Scientist: Which surface of the target does the binder cover?

Colleague: The target is a bacterial CheY-like response regulator receiver domain. The binder, an antibody Fv, covers one helix, the loop leading into it and the end of a neighbouring strand. All structures and binding effects here are computed, not measured.

Scientist: Here are the sequences, numbered sequentially along each chain.

Target: MKSRILVVDDESMIRSMLRQVLESDGYEVYEASDGMAAQNIYREEPFDVIITDLAMPERNGLEVIDEVSRSFPHVKIIAMSANASGGGGVDLASARNKGAHRTFPKPFGMGDLKNAVKALLA

Starting design: VH: QVQLQESGPGLVKPSETLSLTCAVSGYSSFNNALFGWIRQPPGKGLEWIGSIFVGIFTVYNPSLKSRVTISVDTSKNQFSLKLSSVTAADTAVYYCAGMEPGDSEGGNWGQGTLVTVSS VL: QSVLTQPPSVSAAPGQKVTISCSGSSSNIRRYFVSWYQQLPGTAPKKLIYDNNKRASGIPDRFSGSKSGTSATLGITGLQTGDEADYYCGTPQTNVLTVFGGGTKLEIK

Computed backbone of the complex, before any changes:
């Protein structure tokens, strides 16, 4: 049974890149383009890992992390953030406080992401 | 002002290597872009050949993977396609396409170039 | 046979509306985002719709997209003779960045 991963990012190129990398490792990958779409998905189906961008136009990733960590405690959470002026490092610290298990500033190495997913699922 | 333009030989002999280059202009972040090749045999539909996430990895259509190589030259803002061991079935219009970070709409296509595989 | 199935052709008169279907599976359309492309005669494909239902820049609102289950639909209202073209759906498939439908020729009569 393949581990199930939800990727949440409003950039189609980032979603495509993550999907290709994770599917090549044998995971079953699902995508959402914003936090509300993600919410509709993870409330209806179980996931092993959720990878979410923090800065999204509709619902930010901190809200996703907060709900998932409280309501779905077995789900592992990886947060990503662009290190935009004034925001990226603080946002990642907030993500950890909300329950993210790993955090990545963008841009990030695909090898590091793959290793984090593998470790969280071990 | 984004422009992608294919170039290369229009005629390739069977068993040889098809080689095309796509010149890219108007991108602000070529080094972080996603580029791809798509082909269309005359009168038929579209087939994705492969793509390169610059600086990260390359992914190919499984049906072509053993014969295809995509590479990039960041100093010239160009990327290329090599398809080895061609047959008449590889006759097609070849398109390059690209998108850069922040482009949620999925990028731009070149105008296409016909490559005929014939003795 | 294409992994994504489209009707080979559809036709309508100017001013009318049409829909073009794209039938896929749980390994593509159900799971991933669908795009639609217009290919006018002798030209490269041009993206019309991305992320299932969002119009690309410069595309008039008489073009629309939707997705339900394993199927996607392109809608075109207020048909004009310049809409005569081939239309393709495209979407990722598991371990494949993009698969395309076989294309639908729209004829304006």
């Amino acid at each position: 049974m393949k581990s199930r991963i939800l990727v949440v990012d409003d950039e189609s190129m980032i979603r495509s890149m993550l999907r290709q990398v994770l599917e090549s490792d044998g995971y079953e990958v699902y995508e959402a383009s914003d936090g509300m779409a993600a919410q509709n998905i993870y409330r209806e189906e179980p996931f092993d890992v959720i990878i979410t961008d923090l800065a999204m136009p509709e619902r930010n990733g901190l809200e996703v992390i907060d709900e998932v960590s409280r309501s779905f405690p077995h789900v592992k959470i990886i947060a990503m953030s662009a290190n935009a002026s004034g925001g990226g490092g603080v946002d990642l610290a907030s993500a950890r406080n909300k329950g993210a298990h790993r955090t990545f500033p963008k841009p990030f190495g695909m090898g590091d992401l793959k290793n984090a997913v593998k470790a969280l699922l071990a | 002002q984004v422009q992608l333009q294919e170039s290369g030989p229009g005629l390739v002999k069977p068993s040889e290597t098809l080689s095309l280059t796509c010149a890219v202009s108007g991108y602000s972040s070529f080094n972080n872009a996603l580029f791809g090749w798509i082909r269309q045999p005359p009168g038929k539909g579209l087939e994705w050949i492969g793509s390169i996430f610059v600086g990260i990895f390359t992914v190919y259509n499984p049906s072509l993977k053993s014969r295809v190589t995509i590479s990039v030259d960041t100093s010239k803002n160009q990327f290329s396609l090599k398809l080895s061991s061609v047959t008449a079935a590889d006759t097609a219009v070849y398109y390059c396409a690209g998108m850069e970070p922040g482009d949620s709409e999925g990028g731009n296509w070149g105008q296409g170039t016909l490559v005929t595989v014939s003795s | 046979q294409s992994v994504l199935t489209q009707p080979p052709s559809v036709s309508a008169a100017p001013g009318q509306k049409v829909t073009i279907s794209c039938s896929g599976s749980s390994s593509n359309i159900r799971r991933y985002f669908v795009s639609w492309y217009q290919q006018l005669p002798g030209t490269a494909p041009k993206k019309l719709i991305y992320d299932n239902n969002k119009r690309a820049s410069g595309i008039p609102d008489r073009f629309s997209g939707s997705k339900s289950g394993t199927s996607a639909t392109l809608g075109i209202t207020g048909l004009q003779t310049g809409d005569e073209a081939d239309y393709y759906c495209g979407t990722p498939q598991t371990n494949v960045l993009t698969v395309f439908g076989g294309g639908t020729k729209l004829e304006i009569k």

What happens with VH I56G?

Colleague: It ranks worse. In CDR-H2, I56 packs against target M17 and M110, whereas glycine makes no steady contact. VH V59 gains target Q20, but that apparently does not make up for uncovering the methionines. The starting design remains the incumbent.

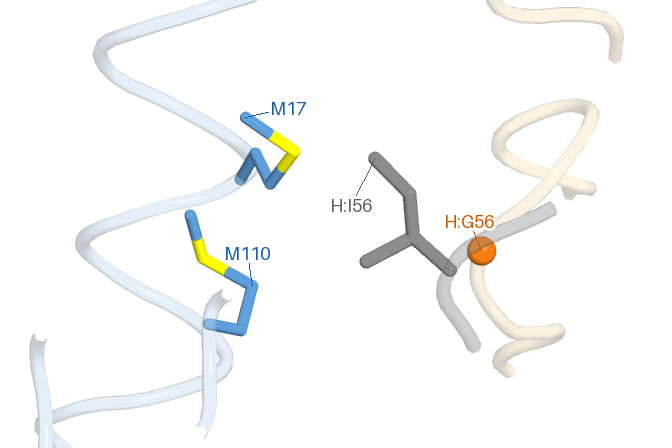
VH I56G near target M17 and M110, with the old side chain gray, the new one orange and target residues blue. Here and below, any dashes link polar atoms that lie close in one sampled model; some don't hold up in repeat predictions, and the text doesn't count them.

Scientist: What about VL Y32Q?

Colleague: The predicted effect is strongly negative. This CDR-L1 tyrosine lies against target R19 and hydrogen-bonds to E23. Glutamine keeps the packing but loses the bond. VL P92 also leaves target R19 and VL N95 loses its backbone bond to target E23, although VL R31 gains one to target R19. The ring probably helps organize this patch, and it stays.

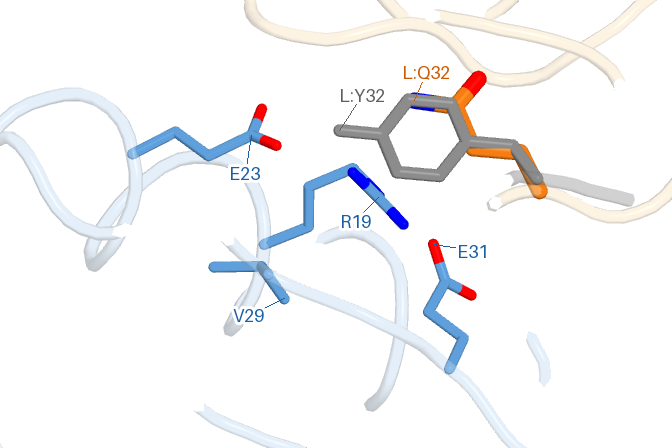
VL Y32Q with target R19, E23, V29 and E31.

Scientist: And VL L97F?

Colleague: This candidate ranks better and becomes the incumbent. Leucine in CDR-L3 touches target Q20, while phenylalanine spans both S16 and Q20. VH F53 gives up target S16, and VH V59 picks up Q20. The broader ring plausibly fills the space against the helix more fully.

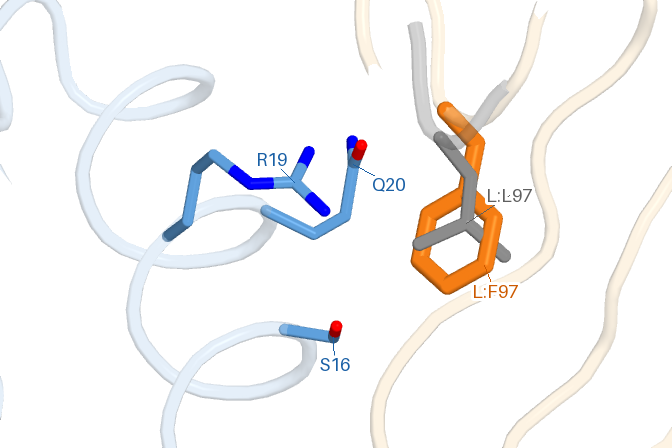
VL L97F with target S16, R19 and Q20.

Scientist: How does VH F53M fare together with VL P92A/F97L?

Colleague: It ranks far worse, with no reliable binding pose. In the incumbent, VH F53 covers target M13 and M17, VL P92 meets R19, and VL F97 covers S16 and Q20. Trimming them together may remove too much support along the helix, but the blame cannot be divided. All are dropped.

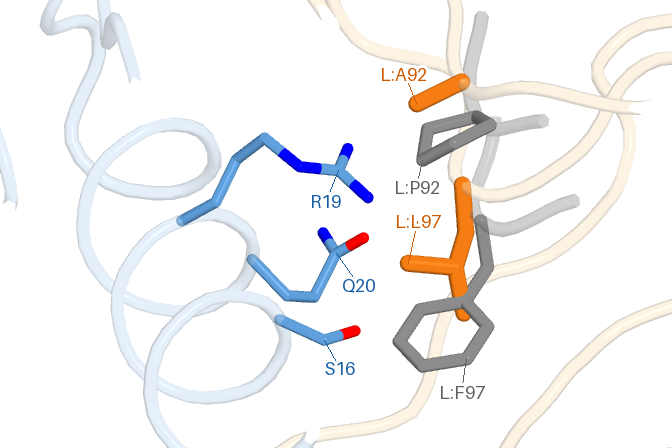
VL P92A/F97L with target S16, R19 and Q20.

Scientist: What does VL Q93D do?

Colleague: It is predicted to be very harmful, so the incumbent stands. This CDR-L3 glutamine has no steady target contact, yet with aspartate the complex cannot be placed confidently. The contacts do not explain why.

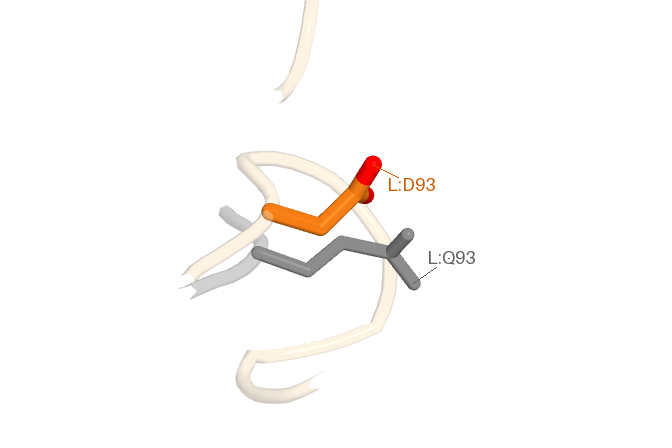
VL Q93D, with no target residue close enough to draw.

Scientist: How about VH I56M?

Colleague: It is predicted to be harmless, ranking about level, and isoleucine stays. Packing on target M110 gives way to light touches on M17 and M110, while target S16 passes from VL F97 to VH F53. Given the glycine result, some hydrophobic bulk seems useful here, with latitude in shape.

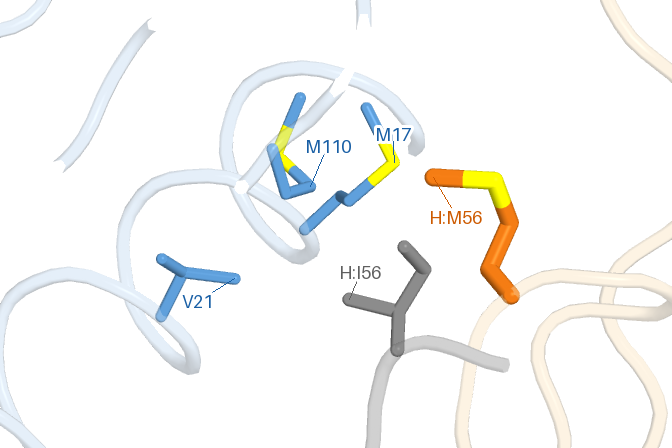
VH I56M with target M17, V21 and M110.

Scientist: And VH M99Y?

Colleague: It ranks far worse and is set aside. Methionine and tyrosine both pack on target M13 from CDR-H3, so the contacts offer no clear reason. A bulky, rigid ring may fit this spot poorly.

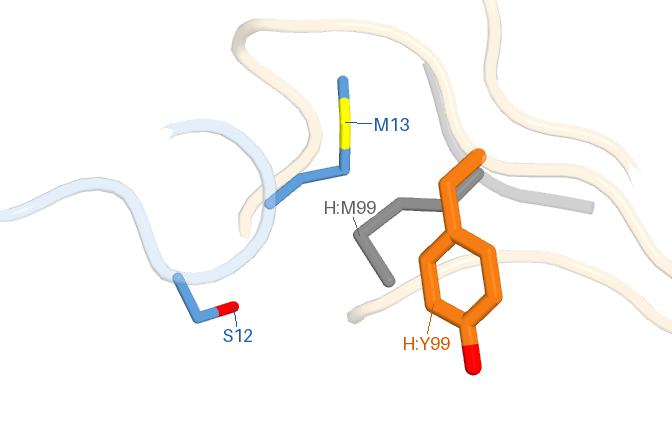
VH M99Y with target S12 and M13.

Scientist: What comes of VH I56F/M99I/G102T?

Colleague: The predicted effect is strongly negative, and the incumbent is unchanged. Position 56 shifts from target M110 to M17. Isoleucine at 99 only grazes target S12 and M13, and threonine at 102 loses glycine's backbone hydrogen bond to target E11. Elsewhere, VH F53 gains target S16 and Q20, VL K54 bonds to target S33, and VL F97 leaves target S16. A loosened CDR-H3 could be responsible, but no replacement is isolated.

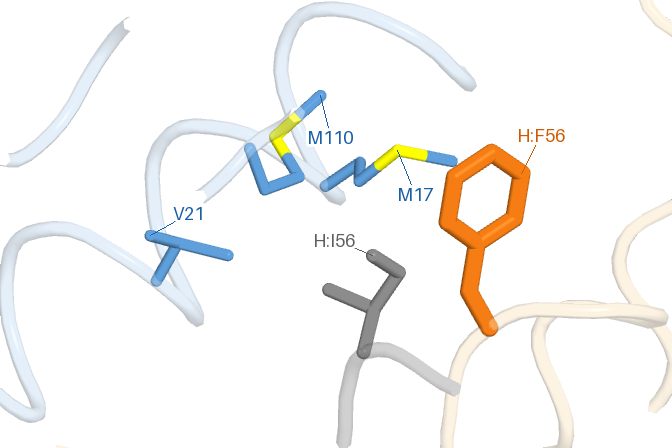
VH I56F with target M17, V21 and M110.

Scientist: What about VL F97Y?

Colleague: It ranks worse, so phenylalanine stays. Packing on target S16 and Q20 fades to glancing contact with S16, R19 and Q20. The added hydroxyl may be hard to accommodate, nudging the ring off the helix.

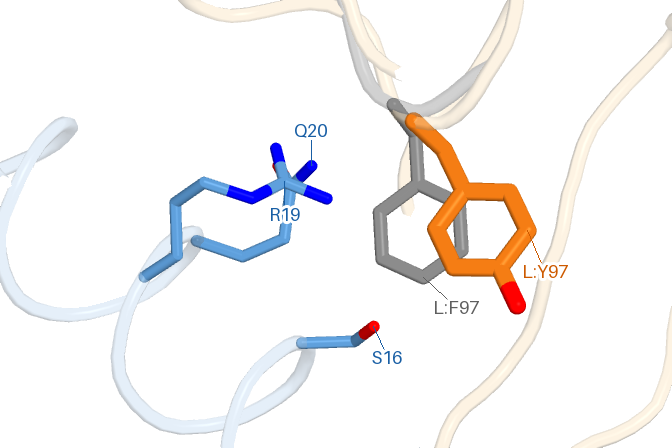
VL F97Y with target S16, R19 and Q20.

Scientist: And VL F33R?

Colleague: This replacement is predicted to be very harmful and is discarded. The CDR-L1 phenylalanine rests on target R15, E31, A32 and S33, whereas arginine yields no trustworthy pose. Although target E31 is acidic, putting a positive charge beside R15 in a packed site is probably costly.

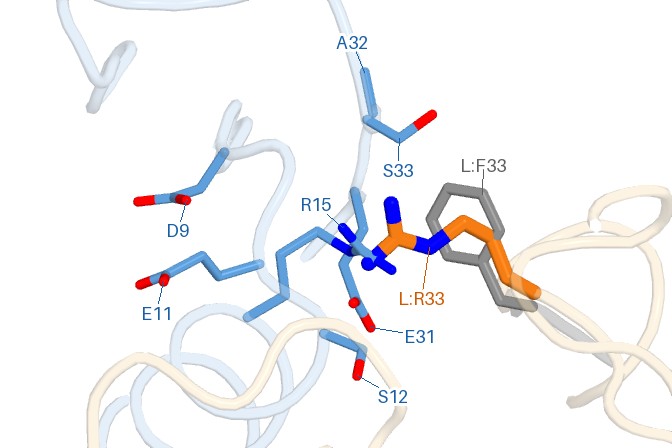
VL F33R, overlaid on the incumbent's pose, with target residues including R15, E31, A32 and S33.

Scientist: How does VL T94V/N95Y/F97V do?

Colleague: It ranks far worse, and no dependable pose emerges. In the incumbent's CDR-L3, T94 brushes target E23, N95 makes a backbone hydrogen bond to it, and F97 covers target S16 and Q20. Losing that ring may contribute, though the effects cannot be separated. None is kept.

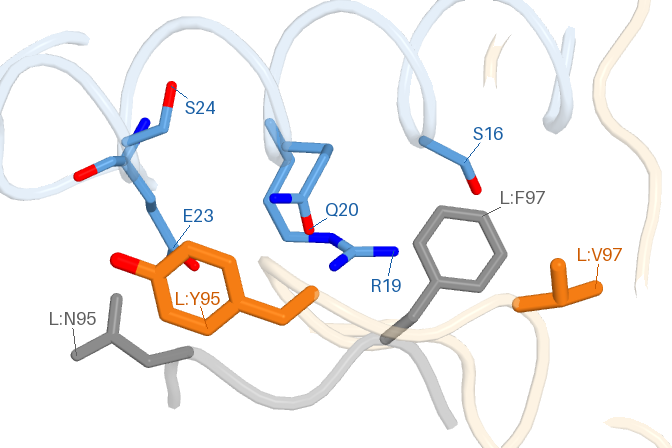
VL N95Y/F97V, overlaid on the incumbent's pose, with target S16, R19, Q20, E23 and S24.

Scientist: What about VH N32V with VL F33L/Q93D?

Colleague: The predicted effect is positive, and all three enter the incumbent. VH 32, in CDR-H1, still only brushes target M13. VL L33 keeps the phenylalanine's contacts with target R15, E31, A32 and S33, and VL 93 still has no steady partner.

The contacts change elsewhere. VH M99 gains target S12, and VL R31 forms a backbone-to-backbone hydrogen bond with target E31, while VL R30 approaches the like-charged target R4. VH I56 loses target M110, and VL N95 loses its bond to target E23. CDR-L1 may sit better against the strand, but no single replacement earns the credit. Since VL Q93D alone ranks far worse, its effect evidently depends on context.

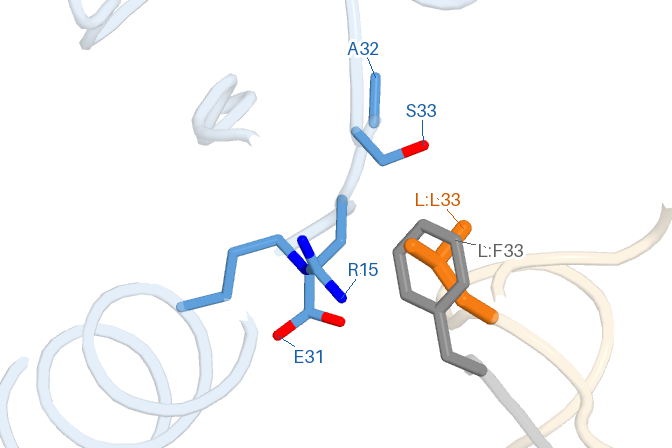
VL F33L with target R15, E31, A32 and S33.

Scientist: What happens with VH M99D?

Colleague: It is predicted to be helpful and is carried forward. Methionine packs on target S12 and M13, whereas aspartate hydrogen-bonds to S12. Short acidic side chains often suit the start of a helix, so a compact polar partner may serve better here than methionine or tyrosine.

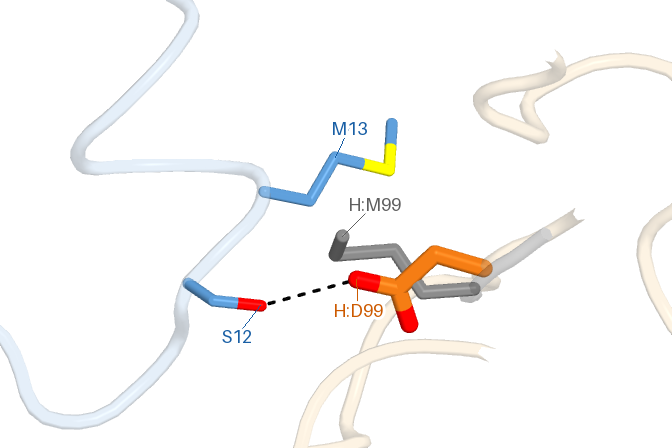
VH M99D with target S12 and M13.

Scientist: And VL P92D/T94R/F97L?

Colleague: That candidate ranks worse, leaving the incumbent in place. Aspartate at 92 keeps proline's packing on target R19 and adds a salt bridge. However, position 94 goes from brushing target E23 to placing a positive charge near target K2. Leucine at 97 retains target Q20 but loses S16 and a backbone bond to R19. Repulsion and lost coverage may outweigh the salt bridge, whose own value is untested.

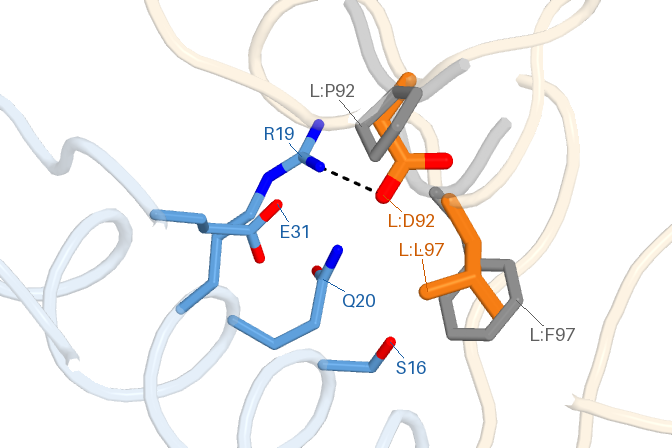
VL P92D/F97L with target S16, R19, Q20 and E31.

Scientist: Which design is best overall?

Colleague: The one carrying VH N32V/M99D and VL F33L/Q93D/L97F. It ranks far better than the start, and its predicted interface is confident.

Final design: VH: QVQLQESGPGLVKPSETLSLTCAVSGYSSFNVALFGWIRQPPGKGLEWIGSIFVGIFTVYNPSLKSRVTISVDTSKNQFSLKLSSVTAADTAVYYCAGDEPGDSEGGNWGQGTLVTVSS VL: QSVLTQPPSVSAAPGQKVTISCSGSSSNIRRYLVSWYQQLPGTAPKKLIYDNNKRASGIPDRFSGSKSGTSATLGITGLQTGDEADYYCGTPDTNVFTVFGGGTKLEIK

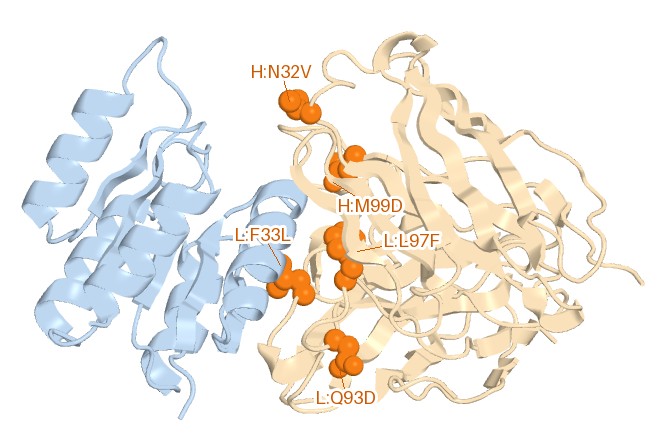
The final complex, with the target pale blue, the binder pale orange and side chains that differ from the start as orange spheres.

Scientist: So what does this target want from a binder?

Colleague: The predictions favor hydrophobic cover along the helix. VH L34, F53, I56, F57 and P101 shield the stretch containing target M13, M17 and V21, and phenylalanine at VL 97 fits over target S16 and Q20. Against the strand end and target R15, VL 33 suits a nonpolar side chain, either leucine or phenylalanine.

Around that core, they favor well-placed polar partners: aspartate at VH 99 for target S12, and tyrosine at VL 32 for target R19 and E23. The final model also pairs VL D51 with target R15, VL K54 with D34, VL R31 with E28 and VL R30 with E45, though no candidate tests those salt bridges directly.

The predictions argue against glycine at VH 56, tyrosine at VH 99 or VL 97, glutamine at VL 32 and arginine at VL 33. They also call for caution in changing several helix-facing residues at once.